# An antibody Fv against a Eubacterium N-acetyltransferase

The target was an N-acetyltransferase from Eubacterium, or possibly one domain of it, and the binder was an antibody Fv. Every structure and binding outcome described here is a computer prediction, not a measurement.

Target sequence: MIKIVIPKNFEVVAPYFKEPEHKRSLYLTAMDGEELLAVARFMVKGETAELYDIINIMPEVPMAVLDGLIRTTLFQAADLGCEACRVYNVPEALKAYFEGHQFKDCGEYISHDAYVDEFFKPCPGCAGAVD

Starting design: VH: EVHLQQSGPELVKPGASVKMSCKTSGYNITDLSAHWMKQSHGKSLEWIGGIYLVDGLITYNQKFKVRATLTVGRSSSTAYMDLRSLTSEDSAVYYCVRKIRSRGRTLYVWGAGTTVTVSS VL: DIVLTQSPGSLTVSLGQRATISCRASESVSSRNGHKLHWYQQKPGQSPKLLIYRASKREFGIPARFNGSGSGTDFALTINPVEADDVATYFCQQLKSTPRTFGGGTKLEIK

Co-folded model of the target and the binder:
């Protein structure tokens, strides 16, 4: 069973980053039991979440796993008071994913106009939509 | 439940400074940001600036930037605004608004306001 | 700065009738799935009270007779039916850009 969790310590993710622990960075990991599948790293700047890294650890990680990791990262950002998200360093494999979720190219990053907790909700005009 | 206490009224002379405080208390809350608003008598509100506690970012309305300083005492859950070089046009009620997270909900809590009177 | 223009400046309605307050922004405060516009009620001598956030969502404890609508640059607050307790000044606020700005207010009175 795949779970998205905050790593116990930086050492869990350290081999996959060239720099030392960024003291203001927040990390989320996709785990299958003890096996690390993927990791995301973000920071909070005011009410904006800045997502810097989405790293596949295992070969051929399914898009459903990366989708779960990204969605959980955005929910965590909302819990930290973020209302917007900027994604930097978008991996080539994820460009179509973000475009499919209406993220727009802003030069150094891509972004979405909606509130961070609403990116994946049904459209406002859809009948029977629930918050 | 969340309580917000702003400091009491101030009567000052032109050219003085005031430092206002805004303390939150409550069960199981995460303090996210503090914002300050000015309301002159019979007028609408102006946003002065905000301080974000998660990352320490401070933003100002350019109109107030040179005269206002926002700080926070994290251990006391108290936000402060220091407003300098006061004139009669600064006579107003100053509201503190705290953004907090409690039980998965984001709440905006308004203080009762601090009345500043600048005698001319 | 984004300018919010409220209309009317004051509004007198009969008890039990509908009141509609308009807020027009100088530029869009909306995106596809979100509106960065809030409505507040302020009674004399009191701090503002949040009624509606994100243009149309009622704050906790706000009665259903308060309804927010609109998108882009045009927003409305509707109070239906108006009750005696609704005598107040109402403000819209945008949070899309810095500085956050408020409308000039609409005073609601009951004849």
């Amino acid at each position: 069973m795949i779970k998205i969790v905050i790593p116990k310590n930086f050492e869990v993710v350290a081999p996959y980053f060239k720099e030392p622990e960024h003291k203001r960075s927040l990390y989320l990991t996709a785990m299958d039991g003890e096996e690390l599948l993927a990791v995301a790293r973000f920071m909070v700047k005011g009410e904006t979440a800045e997502l810097y890294d989405i790293i596949n650890i295992m070969p051929e990680v399914p898009m459903a796993v990366l989708d779960g990791l990204i969605r959980t990262t955005l929910f965590q950002a909302a819990d930290l008071g973020c209302e917007a998200c900027r994604v930097y360093n978008v991996p080539e494999a994820l460009k179509a994913y973000f475009e499919g979720h209406q993220f727009k190219d802003c030069g150094e990053y891509i972004s979405h106009d909606a509130y961070v907790d609403e990116f994946f909700k049904p459209c406002p005009g859809c009948a029977g939509a629930v918050d | 439940e969340v309580h917000l206490q702003q400091s009491g009224p101030e009567l000052v002379k032109p050219g003085a400074s005031v430092k206002m405080s805004c303390k939150t208390s409550g069960y199981n809350i995460t303090d996210l940001s503090a914002h300050w608003m000015k309301q002159s008598h019979g007028k609408s509100l102006e946003w002065i600036g905000g301080i974000y506690l998660v990352d320490g970012l401070i933003t100002y309305n350019q109109k107030f930037k040179v005269r206002a300083t926002l700080t926070v005492g994290r251990s006391s859950s108290t936000a402060y605004m220091d407003l300098r070089s006061l004139t009669s046009e600064d006579s107003a009620v100053y509201y503190c608004v705290r953004k907090i997270r409690s039980r998965g909900r984001t709440l905006y809590v308004w203080g009762a306001g601090t009345t500043v009177t600048v005698s001319s | 700065d984004i300018v919010l223009t409220q209309s009317p400046g004051s509004l007198t309605v009969s008890l039990g009738q509908r009141a509609t307050i308009s807020c027009r922004a100088s530029e869009s405060v909306s995106s596809r799935n979100g509106h960065k516009l809030h409505w507040y009620q302020q009674k004399p001598g009191q701090s503002p009270k949040l009624l509606i956030y994100r243009a149309s969502k009622r704050e906790f404890g706000i009665p259903a007779r308060f309804n927010g609508s609109g998108s882009g640059t045009d927003f409305a607050l509707t109070i239906n039916p108006v009750e005696a307790d609704d005598v107040a000044t109402y403000f819209c606020q945008q949070l899309k850009s810095t500085p956050r700005t408020f409308g000039g207010g609409t005073k609601l009175e009951i004849k």

Binder residues carry H: for the heavy chain or L: for the light chain, and target residues have no prefix. Numbering is sequential along each chain.

The starting design sat on a largely acidic surface. CDR-H2 covered the target from Val44 to Glu47, while CDR-H1 and CDR-H3 met the stretch from Asp79 to Glu83. CDR-L1 and CDR-L2 lay along the loop from Asp113 to Glu118, and CDR-L3 reached Glu47. Each variant was made from, and compared with, the best design at that point, called the parent.

## L:H35K

L:His35, in CDR-L1, hydrogen-bonded to Tyr115 through its backbone. With lysine in place, the binder was predicted to outperform the starting design, and it became the parent. The backbone bond persisted and no new contact appeared, so the contacts do not explain the gain. Extra positive charge near an acidic surface may have helped.

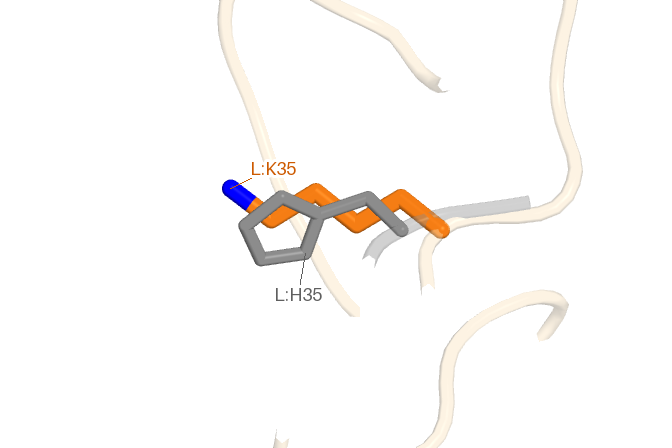
L:H35K, with no target residue near enough to draw; close-ups show old side chains in gray, new ones in orange and target residues in blue. Only one of the repeated predictions is pictured each time, with dashes for its possible hydrogen bonds; the text follows the consensus of the predictions, so the two can differ.

## L:K36W

The neighboring L:Lys36 only grazed Glu83 and Tyr115. Its tryptophan variant was modelled as the weaker binder and was set aside. Tryptophan packed against both residues and hydrogen-bonded to the backbone of Asp113, but these additions perhaps failed to repay the loss of a positive charge near Glu83.

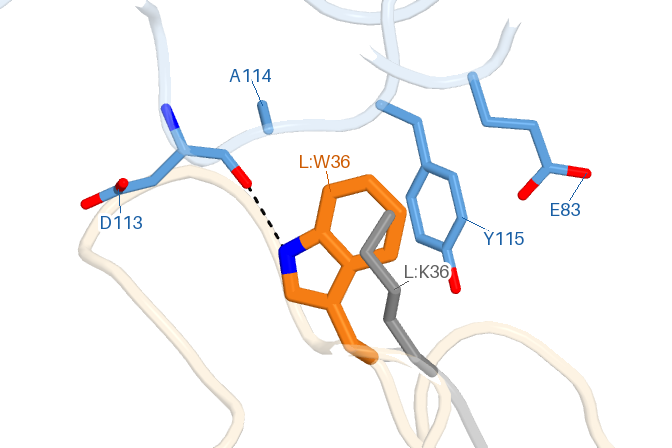
L:K36W beside Glu83, Asp113, Ala114 and Tyr115.

## L:R54K

L:Arg54, in CDR-L2, lay against Tyr115 and formed salt bridges with Asp117 and Glu118. The change to lysine was expected to weaken binding and was not kept. Lysine retained all these contacts and also packed against Glu118. Charge alone therefore seemed insufficient: arginine's broad, flat guanidinium group may fit better between an aromatic ring and two carboxylates.

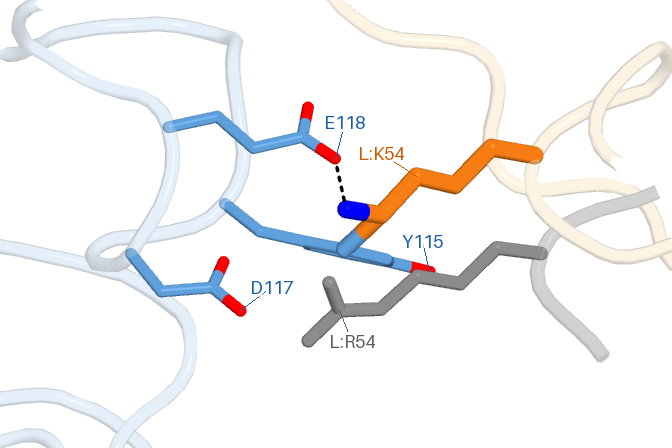
L:R54K with Tyr115, Asp117 and Glu118.

## H:Y52I + H:L57S + H:R101N + H:G104A

In CDR-H2, H:Tyr52 rested on Gly46 and Glu47, and H:Leu57 on Gly46. In CDR-H3, H:Arg101 packed and formed a salt bridge with Asp79, which H:Gly104 only brushed. The predicted verdict was a loss, and the parent stood.

Isoleucine reached only Gly46, serine scarcely touched it, asparagine met Asp79 without a salt bridge, and alanine added nothing. H:Asp55 also lost its packing against Val44 and Lys45. The heavy chain's hold seemed to loosen in several places, with no single mutation identifiable as the cause.

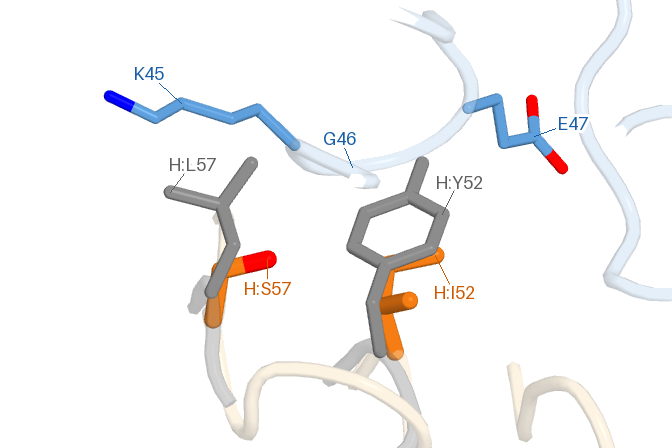
H:Y52I and H:L57S near Lys45, Gly46 and Glu47.

## L:R54F

This mutation put an aromatic ring where L:Arg54 had met Tyr115, Asp117 and Glu118. With it in place, the binder underperformed the parent in prediction and was dropped. Phenylalanine found no lasting contact, even with Tyr115, and the pose shifted, with H:Lys99 packing against Gly81. The lost salt bridges had probably helped to position the light chain.

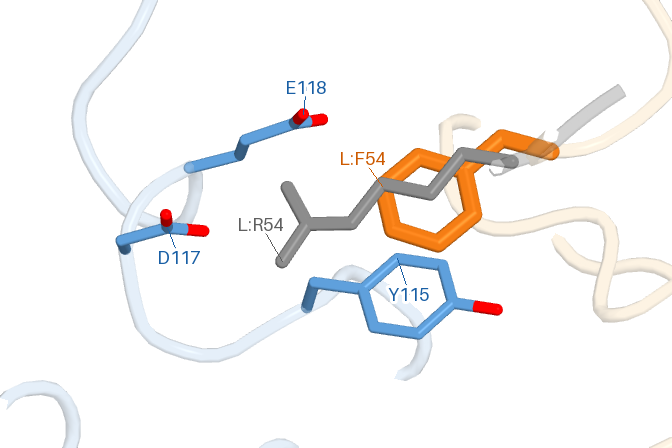
L:R54F with Tyr115, Asp117 and Glu118.

## L:R54E

Glutamate reversed the charge of L:Arg54, the partner of Asp117 and Glu118. This variant was modelled as a far weaker binder than the parent and was discarded. It still packed against Tyr115, but now held a negative charge close to Glu118, probably turning attraction into repulsion.

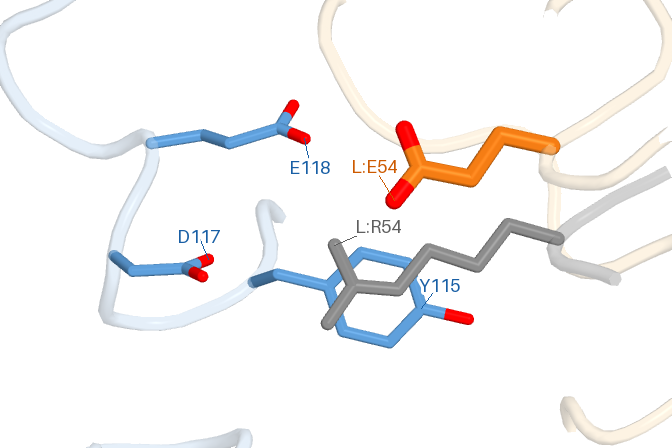
L:R54E with Tyr115, Asp117 and Glu118.

## H:D55S

H:Asp55, in CDR-H2, nestled against Val44 and Lys45 and hydrogen-bonded to the backbone of Gly46. Serine was expected to weaken binding greatly and was not retained. No reliable bound arrangement emerged, so its contacts could not be read. Being shorter and uncharged, serine may have been unable to reproduce aspartate's fit near Lys45 and Arg24.

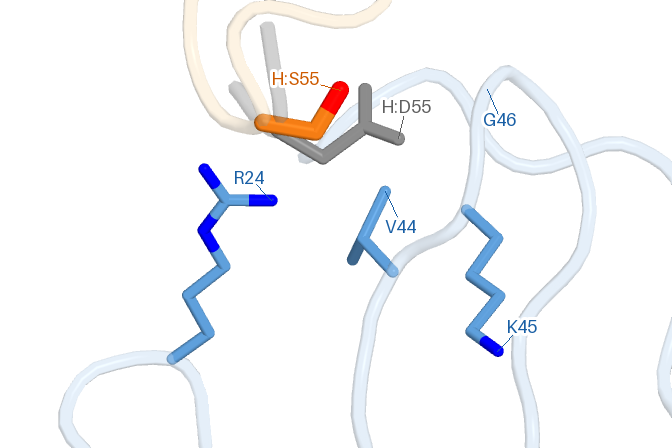
H:D55S overlaid on the parent's pose, with Arg24, Val44, Lys45 and Gly46.

## L:G34R

L:Gly34, in CDR-L1, made only glancing contact with Asp113, Ala114 and Tyr115. The computed verdict on arginine was a gain, and this variant became the parent.

Arginine hydrogen-bonded to the backbones of His112, Asp113 and Ala114, and packed along Asp113 to Tyr115. L:Arg32 and L:Asn33 also settled against Asp113. A long side chain with several hydrogen-bond donors can engage successive backbone carbonyls, which probably fastened CDR-L1 to this loop.

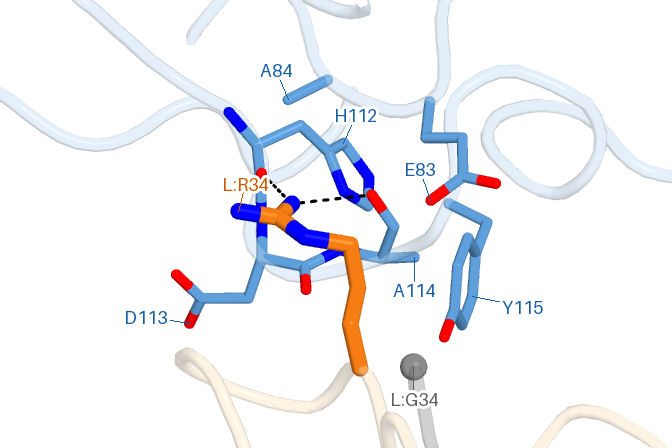
L:G34R with Glu83, Ala84 and the loop from His112 to Tyr115.

## H:K99R

H:Lys99, in CDR-H3, formed salt bridges with Glu47 and Glu83 and a hydrogen bond to the backbone of Gly81. With arginine in place, the binder roughly matched the parent in prediction, so lysine stayed. Arginine preserved those interactions and packed against Gly81, while H:Tyr52 gained a hydrogen bond to Glu47. Unlike L:54, this position seemed equally well served by either basic residue.

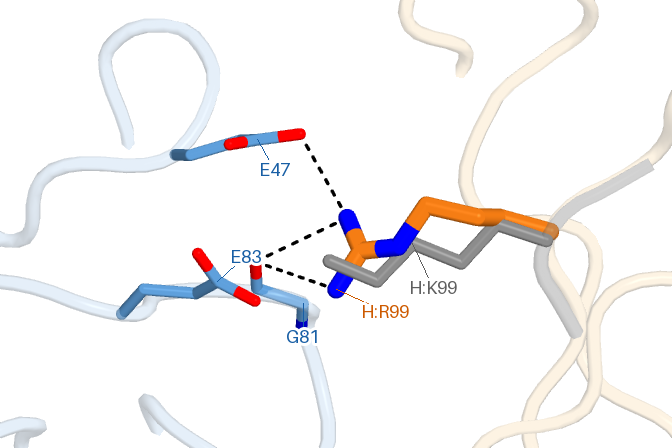
H:K99R with Glu47, Gly81 and Glu83.

## L:R54L

Leucine offered a branched hydrocarbon where L:Arg54 packed against Tyr115 and paired with Asp117 and Glu118. The variant was predicted to bind far more weakly and was abandoned. It had no dependable pose. Leucine cannot pair with carboxylates, although that alone does not explain why phenylalanine had cost less in the previous parent.

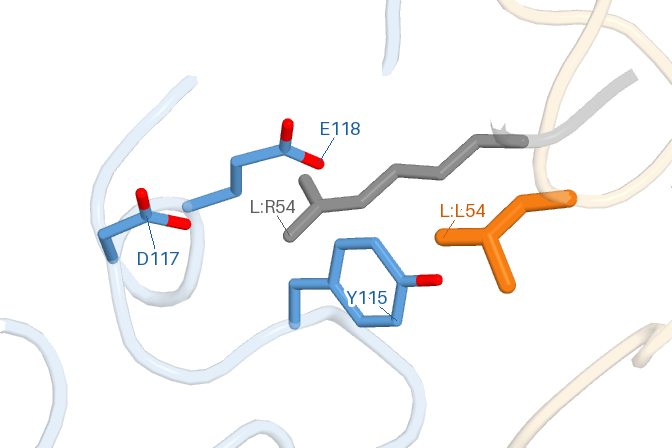
L:R54L with Tyr115, Asp117 and Glu118.

## H:L32S + L:S31K + L:R34L + L:K57E

H:Leu32, in CDR-H1, packed against Leu80 and Gly81. L:Ser31 skimmed Asp113, L:Arg34 held the backbone from His112 to Ala114, and L:Lys57, in CDR-L2, paired with Glu118. Together the mutations were expected to weaken binding, and the set was not carried forward.

The new serine and lysine hardly touched the target, leucine kept only the packing against Tyr115, and glutamate had no stable partner. Contacts appeared between H:Arg101 and Ala78, and from H:Tyr108 and L:Lys36 to Glu83. Losing the hydrogen bonds of L:Arg34 plausibly outweighed these, though that effect was not isolated.

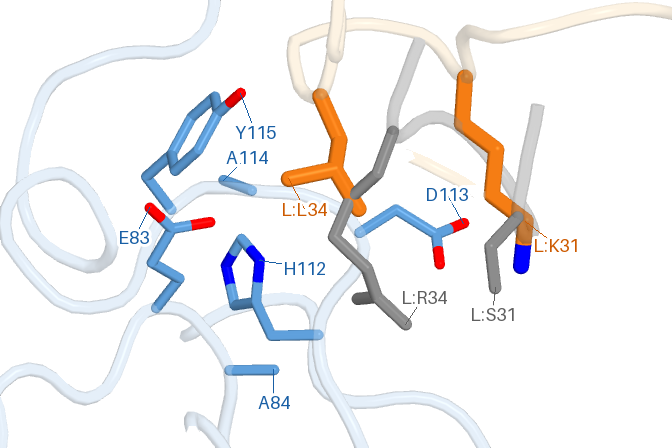
L:R34L and L:S31K with Glu83, Ala84 and His112 to Tyr115.

## H:L57H + H:K99Y + H:R101N + L:R34S

H:Leu57 by now only brushed Gly46. H:Lys99 bridged Glu47 and Glu83, H:Arg101 paired with Asp79, and L:Arg34 bonded to the backbone from His112 to Ala114. The predicted verdict was a large loss, leaving the parent unchanged. The variant could not be placed on the target with confidence. Removing three positive side chains from an acidic interface was a likely cause, but their shares could not be separated.

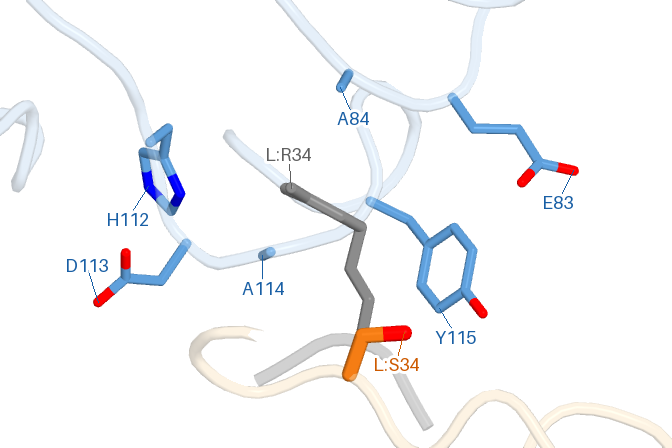
L:R34S overlaid on the parent's pose, with Glu83, Ala84 and His112 to Tyr115.

## H:D55S + L:R32G + L:R34M + L:K57E

H:Asp55 held Val44 to Gly46, L:Arg32 formed a salt bridge with Asp113, L:Arg34 lay along His112 to Tyr115, and L:Lys57 paired with Glu118. With all four replaced, the binder fell far below the parent in prediction and was rejected. Its position on the target was unresolved. H:D55S alone had produced a similar result, so this variant said little about the light-chain mutations.

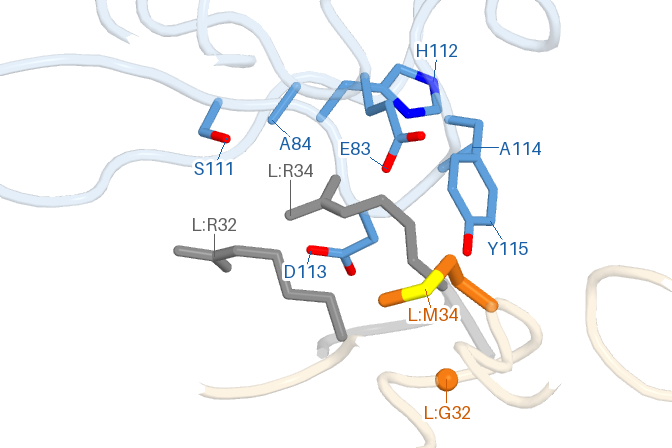
L:R34M and L:R32G overlaid on the parent's pose, with Glu83, Ala84 and Ser111 to Tyr115.

## H:D55Y

Tyrosine brought a large ring to the site where H:Asp55 met Val44, Lys45 and the Gly46 backbone. The variant was modelled as much the weaker binder and was not kept. It yielded no trustworthy complex. With both a smaller and a larger neutral residue faring poorly, the site appeared to depend on aspartate's charge, its shape or both.

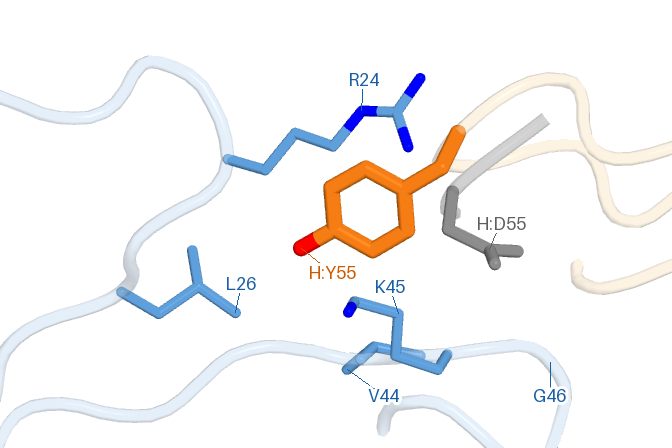
H:D55Y overlaid on the parent's pose, with Arg24, Leu26, Val44, Lys45 and Gly46.

## H:L32F

H:Leu32 rested on Leu80 and Gly81, at the end of a target helix. Phenylalanine was expected to weaken binding, and the parent was retained. The ring extended the packing to Asp79, but L:Arg34 lost its hydrogen bond to the Asp113 backbone. Added bulk may have nudged the Fv enough to disturb the light chain's fit.

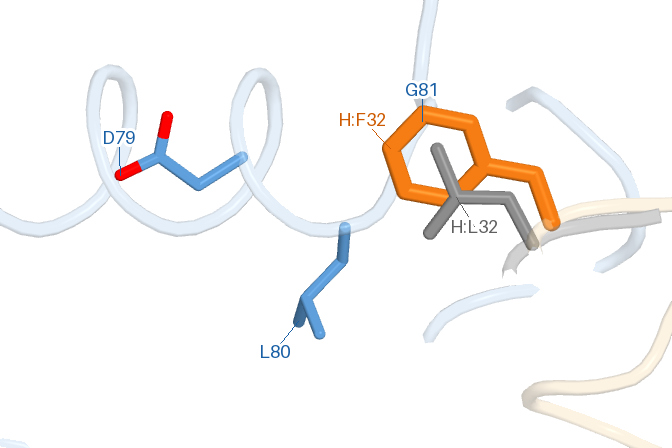
H:L32F with Asp79, Leu80 and Gly81.

## H:L32S + L:R32G + L:K57V + L:T98V

H:Leu32 packed against Leu80 and Gly81, while L:Arg32 and L:Lys57 formed salt bridges with Asp113 and Glu118, respectively. L:Thr98, in CDR-L3, had no regular contact. The computed verdict was a gain, and all four mutations passed into the new parent.

Serine and glycine only grazed the target, and neither valine engaged it consistently. H:Arg101, however, gained packing and a backbone hydrogen bond at Ala78, plus a salt bridge with Asp117. Smaller side chains may have let CDR-H3 seat better, offsetting two lost salt bridges. The Ala78 packing had also appeared in the earlier set containing H:L32S, but no mutation could be credited individually.

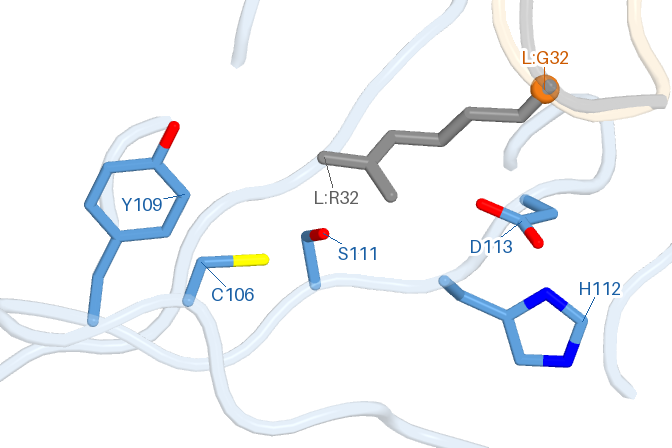
L:R32G with Cys106, Tyr109, Ser111, His112 and Asp113.

## L:K36T

L:Lys36 still made only light contact with Glu83 and Tyr115. With threonine in place, the binder was predicted to underperform the parent, so lysine stayed. Threonine packed against Tyr115 and L:Arg54 gained a salt bridge with Glu83, but H:Arg101 lost its bridge to Asp117. As the tryptophan variant had suggested, this lysine may contribute through its charge despite touching so little.

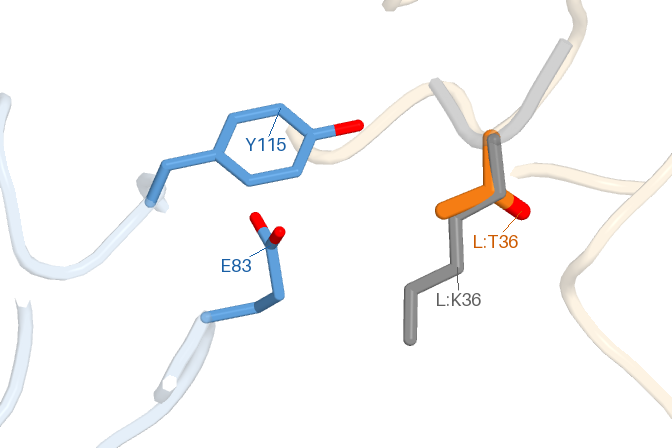
L:K36T with Glu83 and Tyr115.

## The final design

The best design carried H:L32S + L:R32G + L:G34R + L:H35K + L:K57V + L:T98V. It was predicted to bind far better than the starting design, with a confidently modelled interface.

Final design: VH: EVHLQQSGPELVKPGASVKMSCKTSGYNITDSSAHWMKQSHGKSLEWIGGIYLVDGLITYNQKFKVRATLTVGRSSSTAYMDLRSLTSEDSAVYYCVRKIRSRGRTLYVWGAGTTVTVSS VL: DIVLTQSPGSLTVSLGQRATISCRASESVSSGNRKKLHWYQQKPGQSPKLLIYRASVREFGIPARFNGSGSGTDFALTINPVEADDVATYFCQQLKSVPRTFGGGTKLEIK

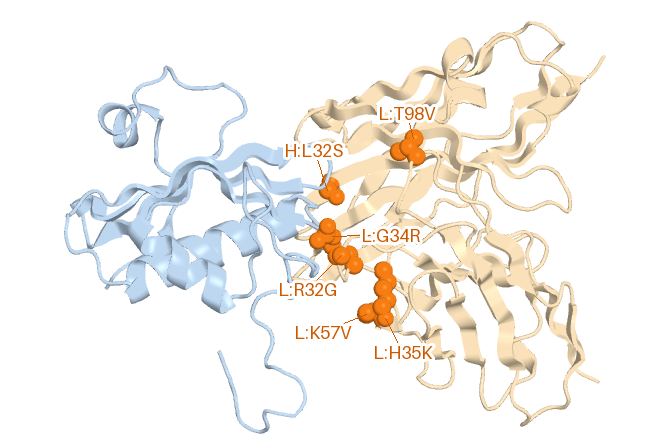
The whole final complex, with the target in pale blue, the binder in pale orange and side chains that differ from the start as orange spheres.

## What the target wants

The predictions favored positive side chains placed against particular carboxylates and backbone groups. On the light chain, they preferred arginine at L:34, to hydrogen-bond along His112 to Ala114, and at L:54, to lie against Tyr115 and pair with Asp117 and Glu118. Lysine was favored at L:35 and L:36, while the backbones of L:Asn33 and L:Lys35 helped hold the same target loop.

On the heavy chain, either lysine or arginine suited H:99, between Glu47 and Glu83. H:Arg101 linked Ala78, Asp79 and Asp117, though it was never mutated alone. The patch from Val44 to Gly46 favored aspartate at H:55, with H:Tyr52 and H:Val54 packing alongside.

The predictions argued against replacing H:Asp55 or L:Arg54, putting an acid at L:54, adding bulk at H:32, or removing several central positive charges together. The salt bridges from L:32 and L:57 were dispensable in one combination, and extra packing did not by itself improve predicted binding.